An arginine on a loop between two helices, flanked by leucines, marked this site on the HTH AraC/XylS-type domain-containing protein of a Balneolaceae bacterium. The binder was an antibody Fv, with heavy (HC) and light (LC) chains each numbered sequentially. All structures and effects on binding here were computed, so they are presumably reasonable guesses, but none was measured.

Target: MHTSYNNSKQFLAKYKEEVRDAIPNELPKEVNCFLDFVLENLFDDSLSVAEALQRCNIKSKNFSSRFSLYAGATPKQFILEHRTNAAQHLLLESRLTIAQIRILTGFSSHSAFSKAFKNSTGG

Starting design: VH: EVQLVESGGGLVQPDGSLRLSCAVSGYTFDDIYIINWIRQAPGKGLEWVASVLGVNLARYNPSVKGRITISRDDSKNTFYLQMNSLRAEDTAVYYCAREDIIGDARALLVWGQGTLVTVSS VL: DIQLTQSPSSLSASVGDRVTITCRASQSIINYDLNRLNWYQQKPGKAPKLLIYAASSLQSGVPSRFSGSGSGTDFTLTISSLQPEDFATYYCQQDFSTPLTFGQGTKVEIK

At the outset, the target's Arg95 formed a salt bridge with HC Glu99, with HC Arg106 and LC Arg36 close by. HC Ile34 and Leu53 covered the target's helical Leu91 and Leu92, while the first LC loop lay along its Thr97 and Gln100.

With HC D30Y, HC I32A and LC D95Y, predicted engagement of the target waned sharply. No reliable pose emerged. Alanine may have been too short to replace HC Ile32 against the target's Leu91, Phe113 and Phe117, but the swaps could not be judged separately.

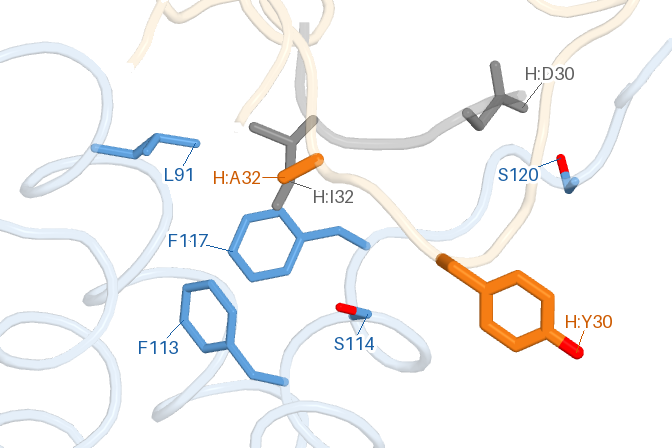
HC I32A and D30Y near target Leu91, Phe113 and Phe117, with old side chains gray, new ones orange and target residues blue. Dashes in these pictures mark polar contacts in a single prediction; the discussion ignores those that don't recur across predictions.

The computed effect of HC I32M, HC R59H and LC D95Y was strongly unfavorable. The mutant found no settled position. Histidine probably could not keep HC Arg59's salt bridge to the target's Glu93, though both mutants so far also shared LC D95Y and the loss of HC Ile32.

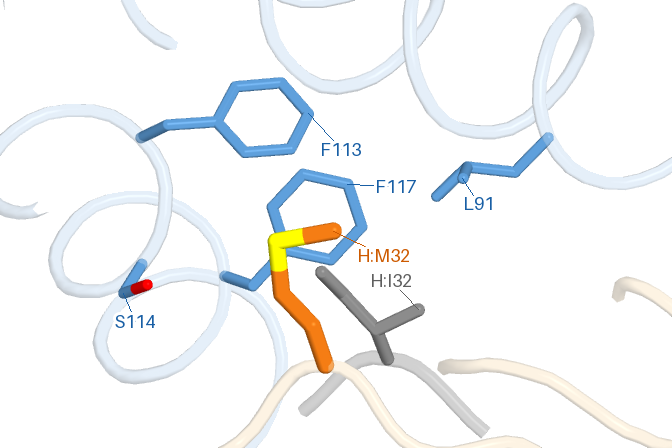
HC I32M beside target Leu91, Phe113 and Phe117.

HC V55G and L57I with LC L34V and R36L were expected to weaken binding. The two leucines had rested on the target's Gln88 and Thr97, and LC Arg36 had hydrogen-bonded to its Arg95 backbone, which a leucine side chain cannot do. The new placement was uncertain.

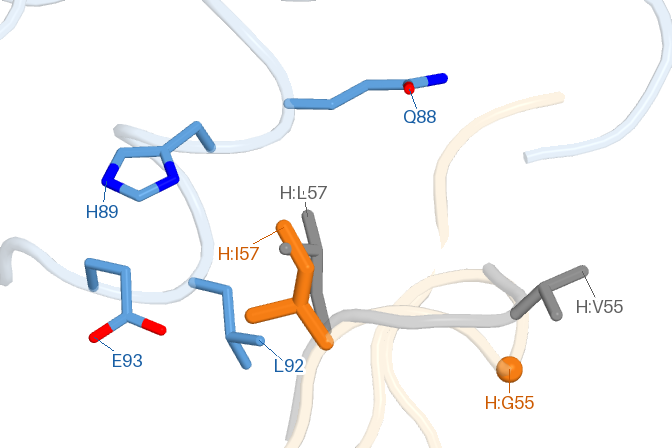
HC L57I and V55G on the earlier pose, near target Gln88 and Leu92.

The mutant carrying HC V55L and G103Y with LC R36A and L100F lost predicted strength against the running best, still the starting design. It too lacked a dependable pose. Of the residues replaced, only LC Arg36 had made a firm contact, so its hydrogen bond was again a suspect.

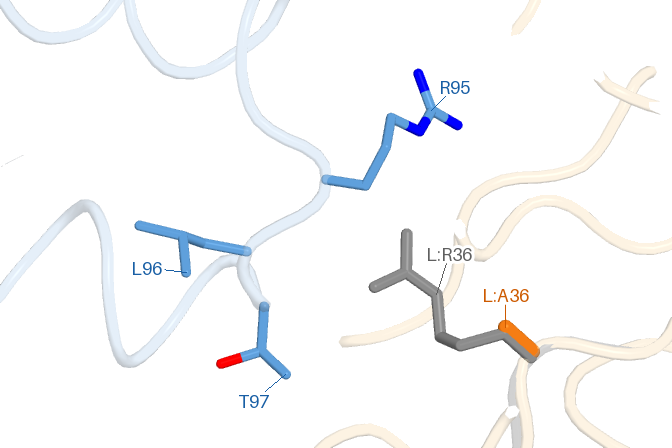
LC R36A on the earlier pose, near target Arg95, Leu96 and Thr97.

Modelled engagement intensified with HC I35M, HC A58K and LC Y32D, which became the running best. LC Tyr32 had leaned on the target's Gln100, whereas the aspartate only grazed Thr97 and Gln100. Neither HC position made much contact, and elsewhere HC Ile32 left Leu91 and HC Arg59 lost its bond to the Glu93 backbone. The contacts did not explain the gain.

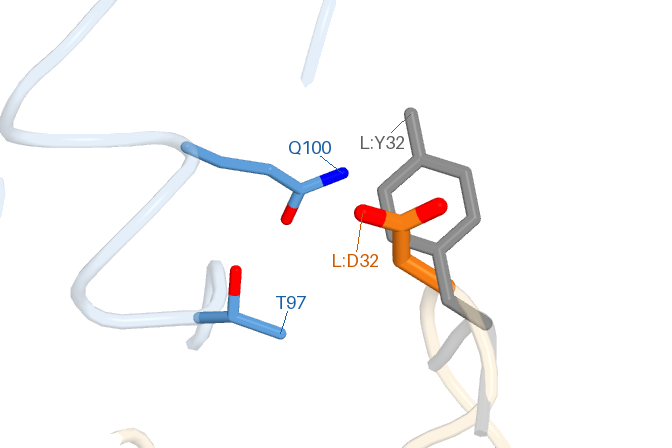
LC Y32D beside target Thr97 and Gln100.

HC D30L with LC N31S and R36W had a heavily unfavorable predicted effect. The original residues had hydrogen-bonded to the target's Thr121 and to the backbones of Thr97 and Arg95, respectively. Disturbing these polar anchors together may be why no convincing complex formed.

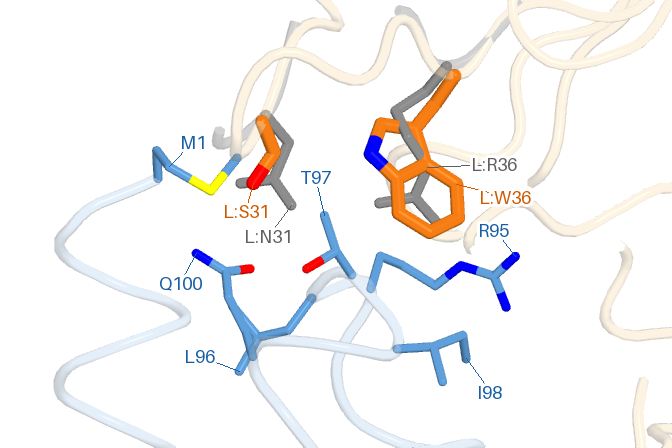
LC N31S and R36W on the earlier pose, near target Arg95 and Thr97.

HC L53E, I101P, D104T and R106P were expected to weaken binding greatly. The pose could not be trusted. Glutamate put a charge where HC Leu53 had covered the target's Leu91 and Leu92. The prolines probably distorted the third HC loop, which had packed against Ile98 and bonded to the target's backbone through Asp104 and Arg106.

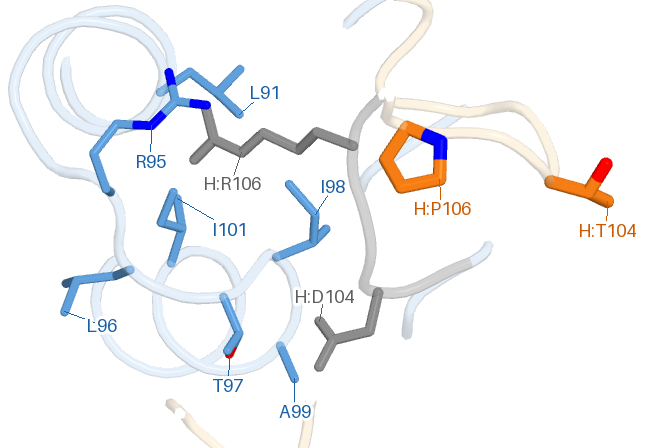
HC R106P and D104T on the earlier pose, near target Leu91, Arg95 and Ile98.

HC F29S alone kept roughly the predicted strength of the running best and was not retained. The phenylalanine had only brushed the target's Thr121, and serine made no lasting contact. HC Asp30 settled against Lys118 and HC Ile32 against Leu91, to no evident benefit.

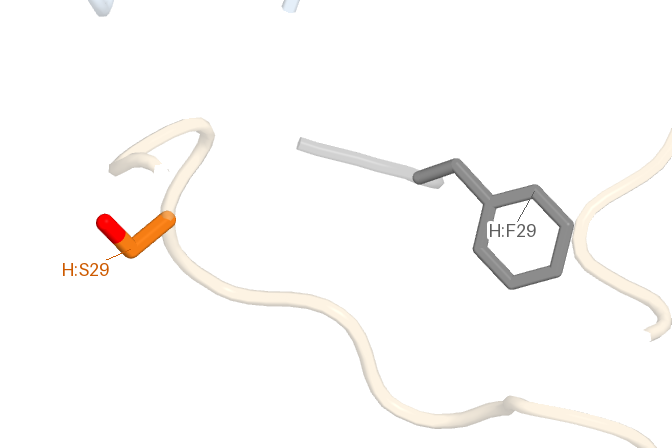
HC F29S, with the old binder on the new pose and no target residue near enough to draw.

With HC R59A and R106L plus LC F96L and T98N, predicted engagement grew, and all four were carried forward. HC Ala59 gave up the Glu93 salt bridge but stayed on the target's Leu92. HC Leu106 still packed against Leu91, sacrificing backbone hydrogen bonds but removing a positive charge beside Arg95. LC Leu96 remained marginal, while LC Asn98 reached beyond threonine's glancing contact to hydrogen-bond with Arg95 and the Leu92 backbone. LC Asn31 and Asp32 also gained bonds to Gln100 and Thr97. Less repulsion and better polar pairing plausibly helped, though no swap was isolated.

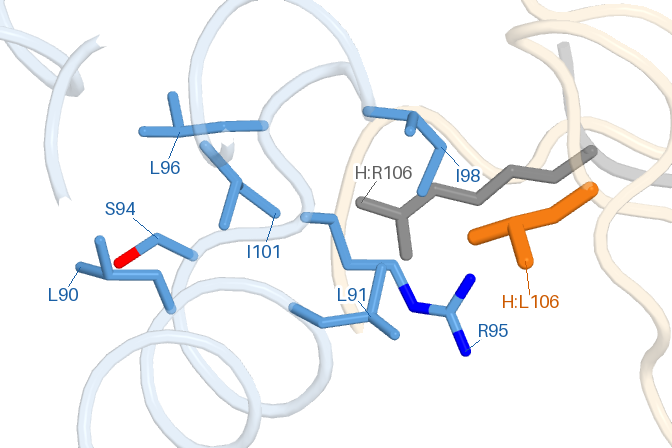
HC R106L beside target Leu91 and Arg95.

The computed effect of LC D95L by itself was severely unfavorable. Both side chains scarcely reached the target's Arg95, yet HC Leu106 came off Leu91 and LC Arg36 moved away from Arg95. The aspartate may have supported the surrounding loops or tempered the local positive charge.

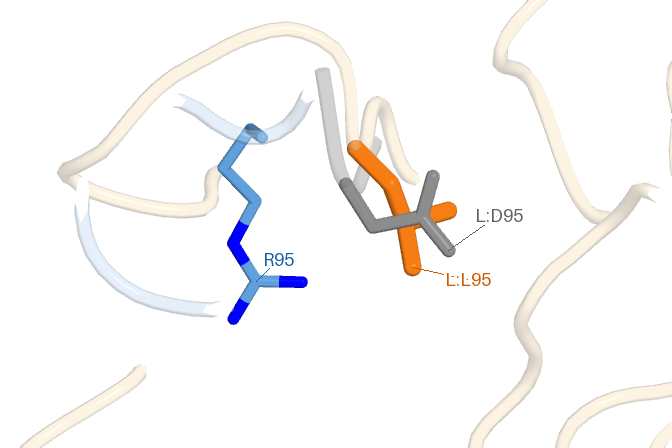
LC D95L beside target Arg95.

HC D31Y and Y33H with LC N98K were expected to weaken binding substantially. The pose shifted, HC Tyr31 meeting the target's Gln88 and Thr121 while HC His33 made no stable contact. LC Lys98 kept the bond to the Leu92 backbone but lost that to Arg95, and HC Glu99's salt bridge broke. Lysine was probably a poor neighbor for the arginine.

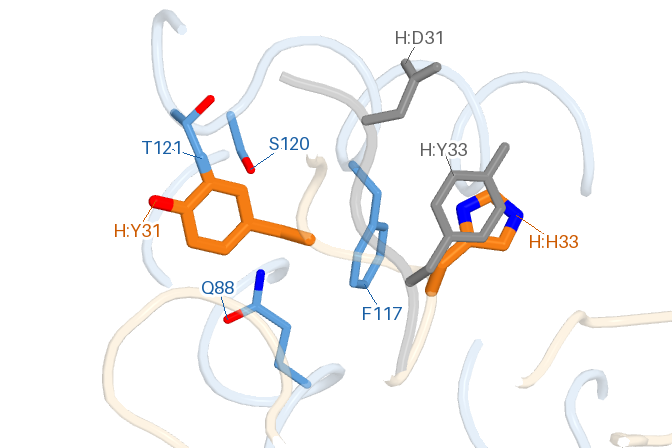
HC D31Y and Y33H near target Gln88 and Thr121, with the old binder on the new pose.

The mutant with HC Y33W and S51G plus LC D95E and L96P fell below the running best in predicted strength. LC Glu95 bonded through its backbone to the target's Arg95, and LC Pro96 stayed peripheral. Both HC positions lost their faint contacts, and the binder slid, taking HC Ile34 and Leu106 off Leu91 and LC Leu34 off Thr97. That lost packing probably outweighed the new bond.

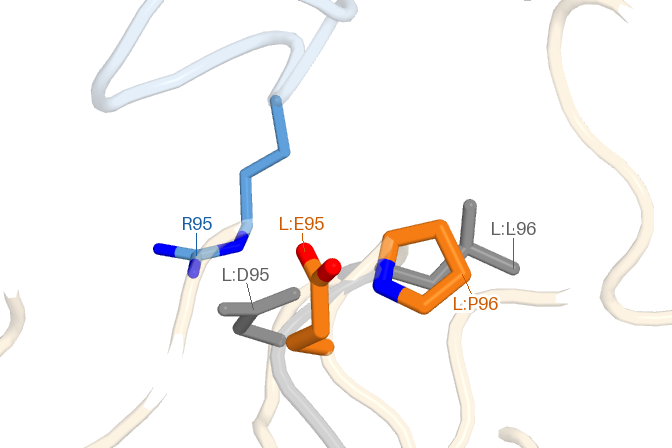
LC L96P and D95E beside target Arg95.

Modelled engagement collapsed with HC I32L, LC L34H and LC N98D. The binder docked differently. HC residue 32 moved from the target's Phe117 to Ala99, Gln100 and Ile103, LC residue 34 left Thr97, and LC Asp98 bonded to Met1 and His2. An acid might have seemed a natural partner for Arg95, but in this combination it went elsewhere.

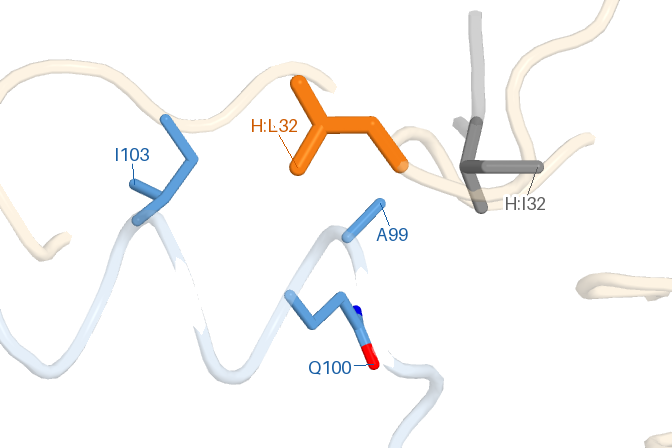
HC I32L near target Ala99, Gln100 and Ile103, with the old binder on the new pose.

HC G54D alone had a markedly unfavorable predicted effect. Glycine had just skimmed the target's Gln88, and aspartate found no steady partner. The pose shifted and neighboring HC Leu53 lost Leu91, suggesting that this loop needed glycine's small size or backbone freedom.

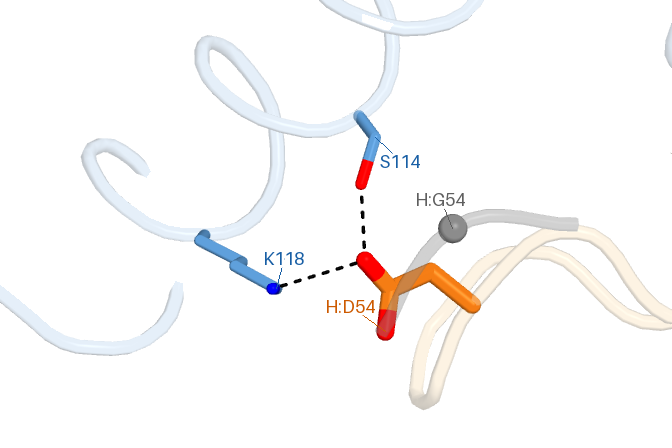
HC G54D near target Ser114 and Lys118, with the old binder on the new pose.

HC L106D with LC N31Q, L34Q and L100E was expected to weaken binding drastically. No credible pose remained. Leucines that had packed against the target's Leu91, Thr97 and Arg95 became polar or charged, and LC Asn31, bonded to Gln100, was lengthened. Extra acids near Arg95 apparently could not make up for these changes.

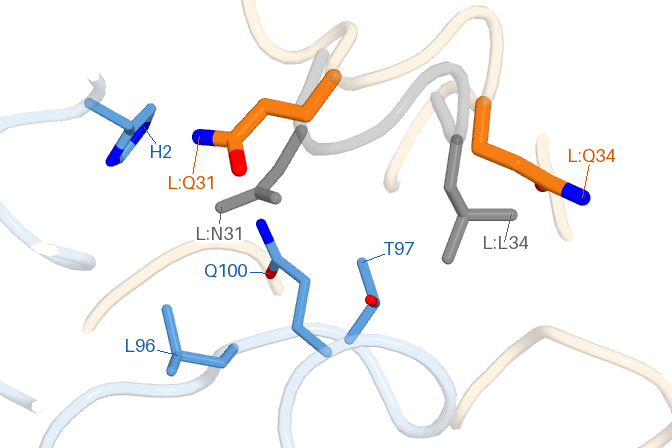
LC N31Q and L34Q on the earlier pose, near target Thr97 and Gln100.

HC F29S, now tried on the updated background, gained predicted strength over the running best and was kept. Neither side chain held a contact with the target, so the effect was presumably indirect. HC Asp30 came to rest on the target's Lys118, HC Asp31 formed a salt bridge with it, and HC Leu57 reached Leu92. Since the swap had been neutral earlier, its value seemed to depend on its surroundings.

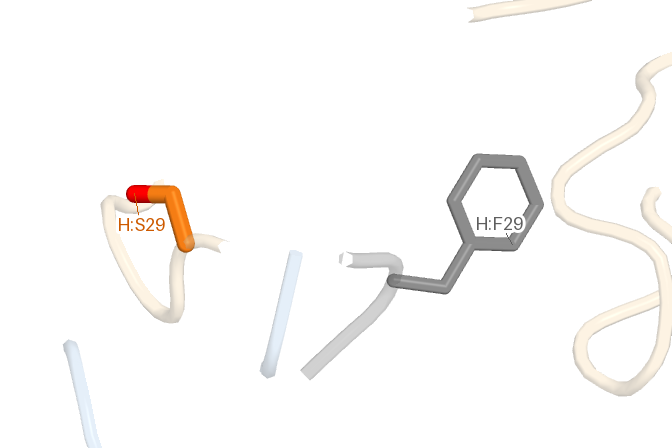
HC F29S, with the old binder on the new pose and no target residue within drawing range.

That mutant was the overall best, with a confidently modelled interface and far better predicted binding than the start. It carried HC F29S, I35M, A58K, R59A and R106L, and LC Y32D, F96L and T98N.

Final design: VH: EVQLVESGGGLVQPDGSLRLSCAVSGYTSDDIYIMNWIRQAPGKGLEWVASVLGVNLKAYNPSVKGRITISRDDSKNTFYLQMNSLRAEDTAVYYCAREDIIGDALALLVWGQGTLVTVSS VL: DIQLTQSPSSLSASVGDRVTITCRASQSIINDDLNRLNWYQQKPGKAPKLLIYAASSLQSGVPSRFSGSGSGTDFTLTISSLQPEDFATYYCQQDLSNPLTFGQGTKVEIK

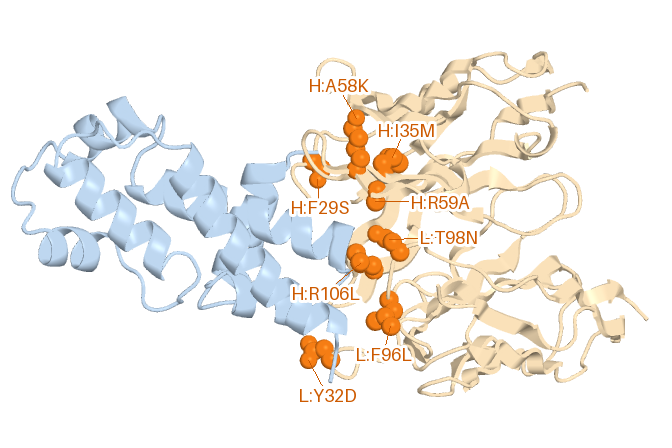
The whole final complex, with the target pale blue, the binder pale orange and changed side chains as orange spheres.

Overall, the predictions favored aliphatic side chains over the target's hydrophobic patches: HC Ile34, Leu53, Leu57 and Ala59 around Leu91 and Leu92, HC Ile32 on Phe117, and HC Ile101 on Ile98. The target's Arg95 was best served by an acid at HC 99, a neutral amide at LC 98, leucine packing from LC 100 and a backbone bond from LC Arg36. Its Thr97 and Gln100 suited short polar residues at LC 31 and 32 alongside LC Leu34, and its Lys118 suited an acid at HC 31. The clearest things to avoid were aspartate for HC Gly54 and leucine for LC Asp95, though both positions made little contact. Less certainly, since these swaps came in groups, the predictions also disfavored charges in place of packing leucines or LC Asn98, prolines in the third HC loop, and replacing HC Ile32 or LC Arg36.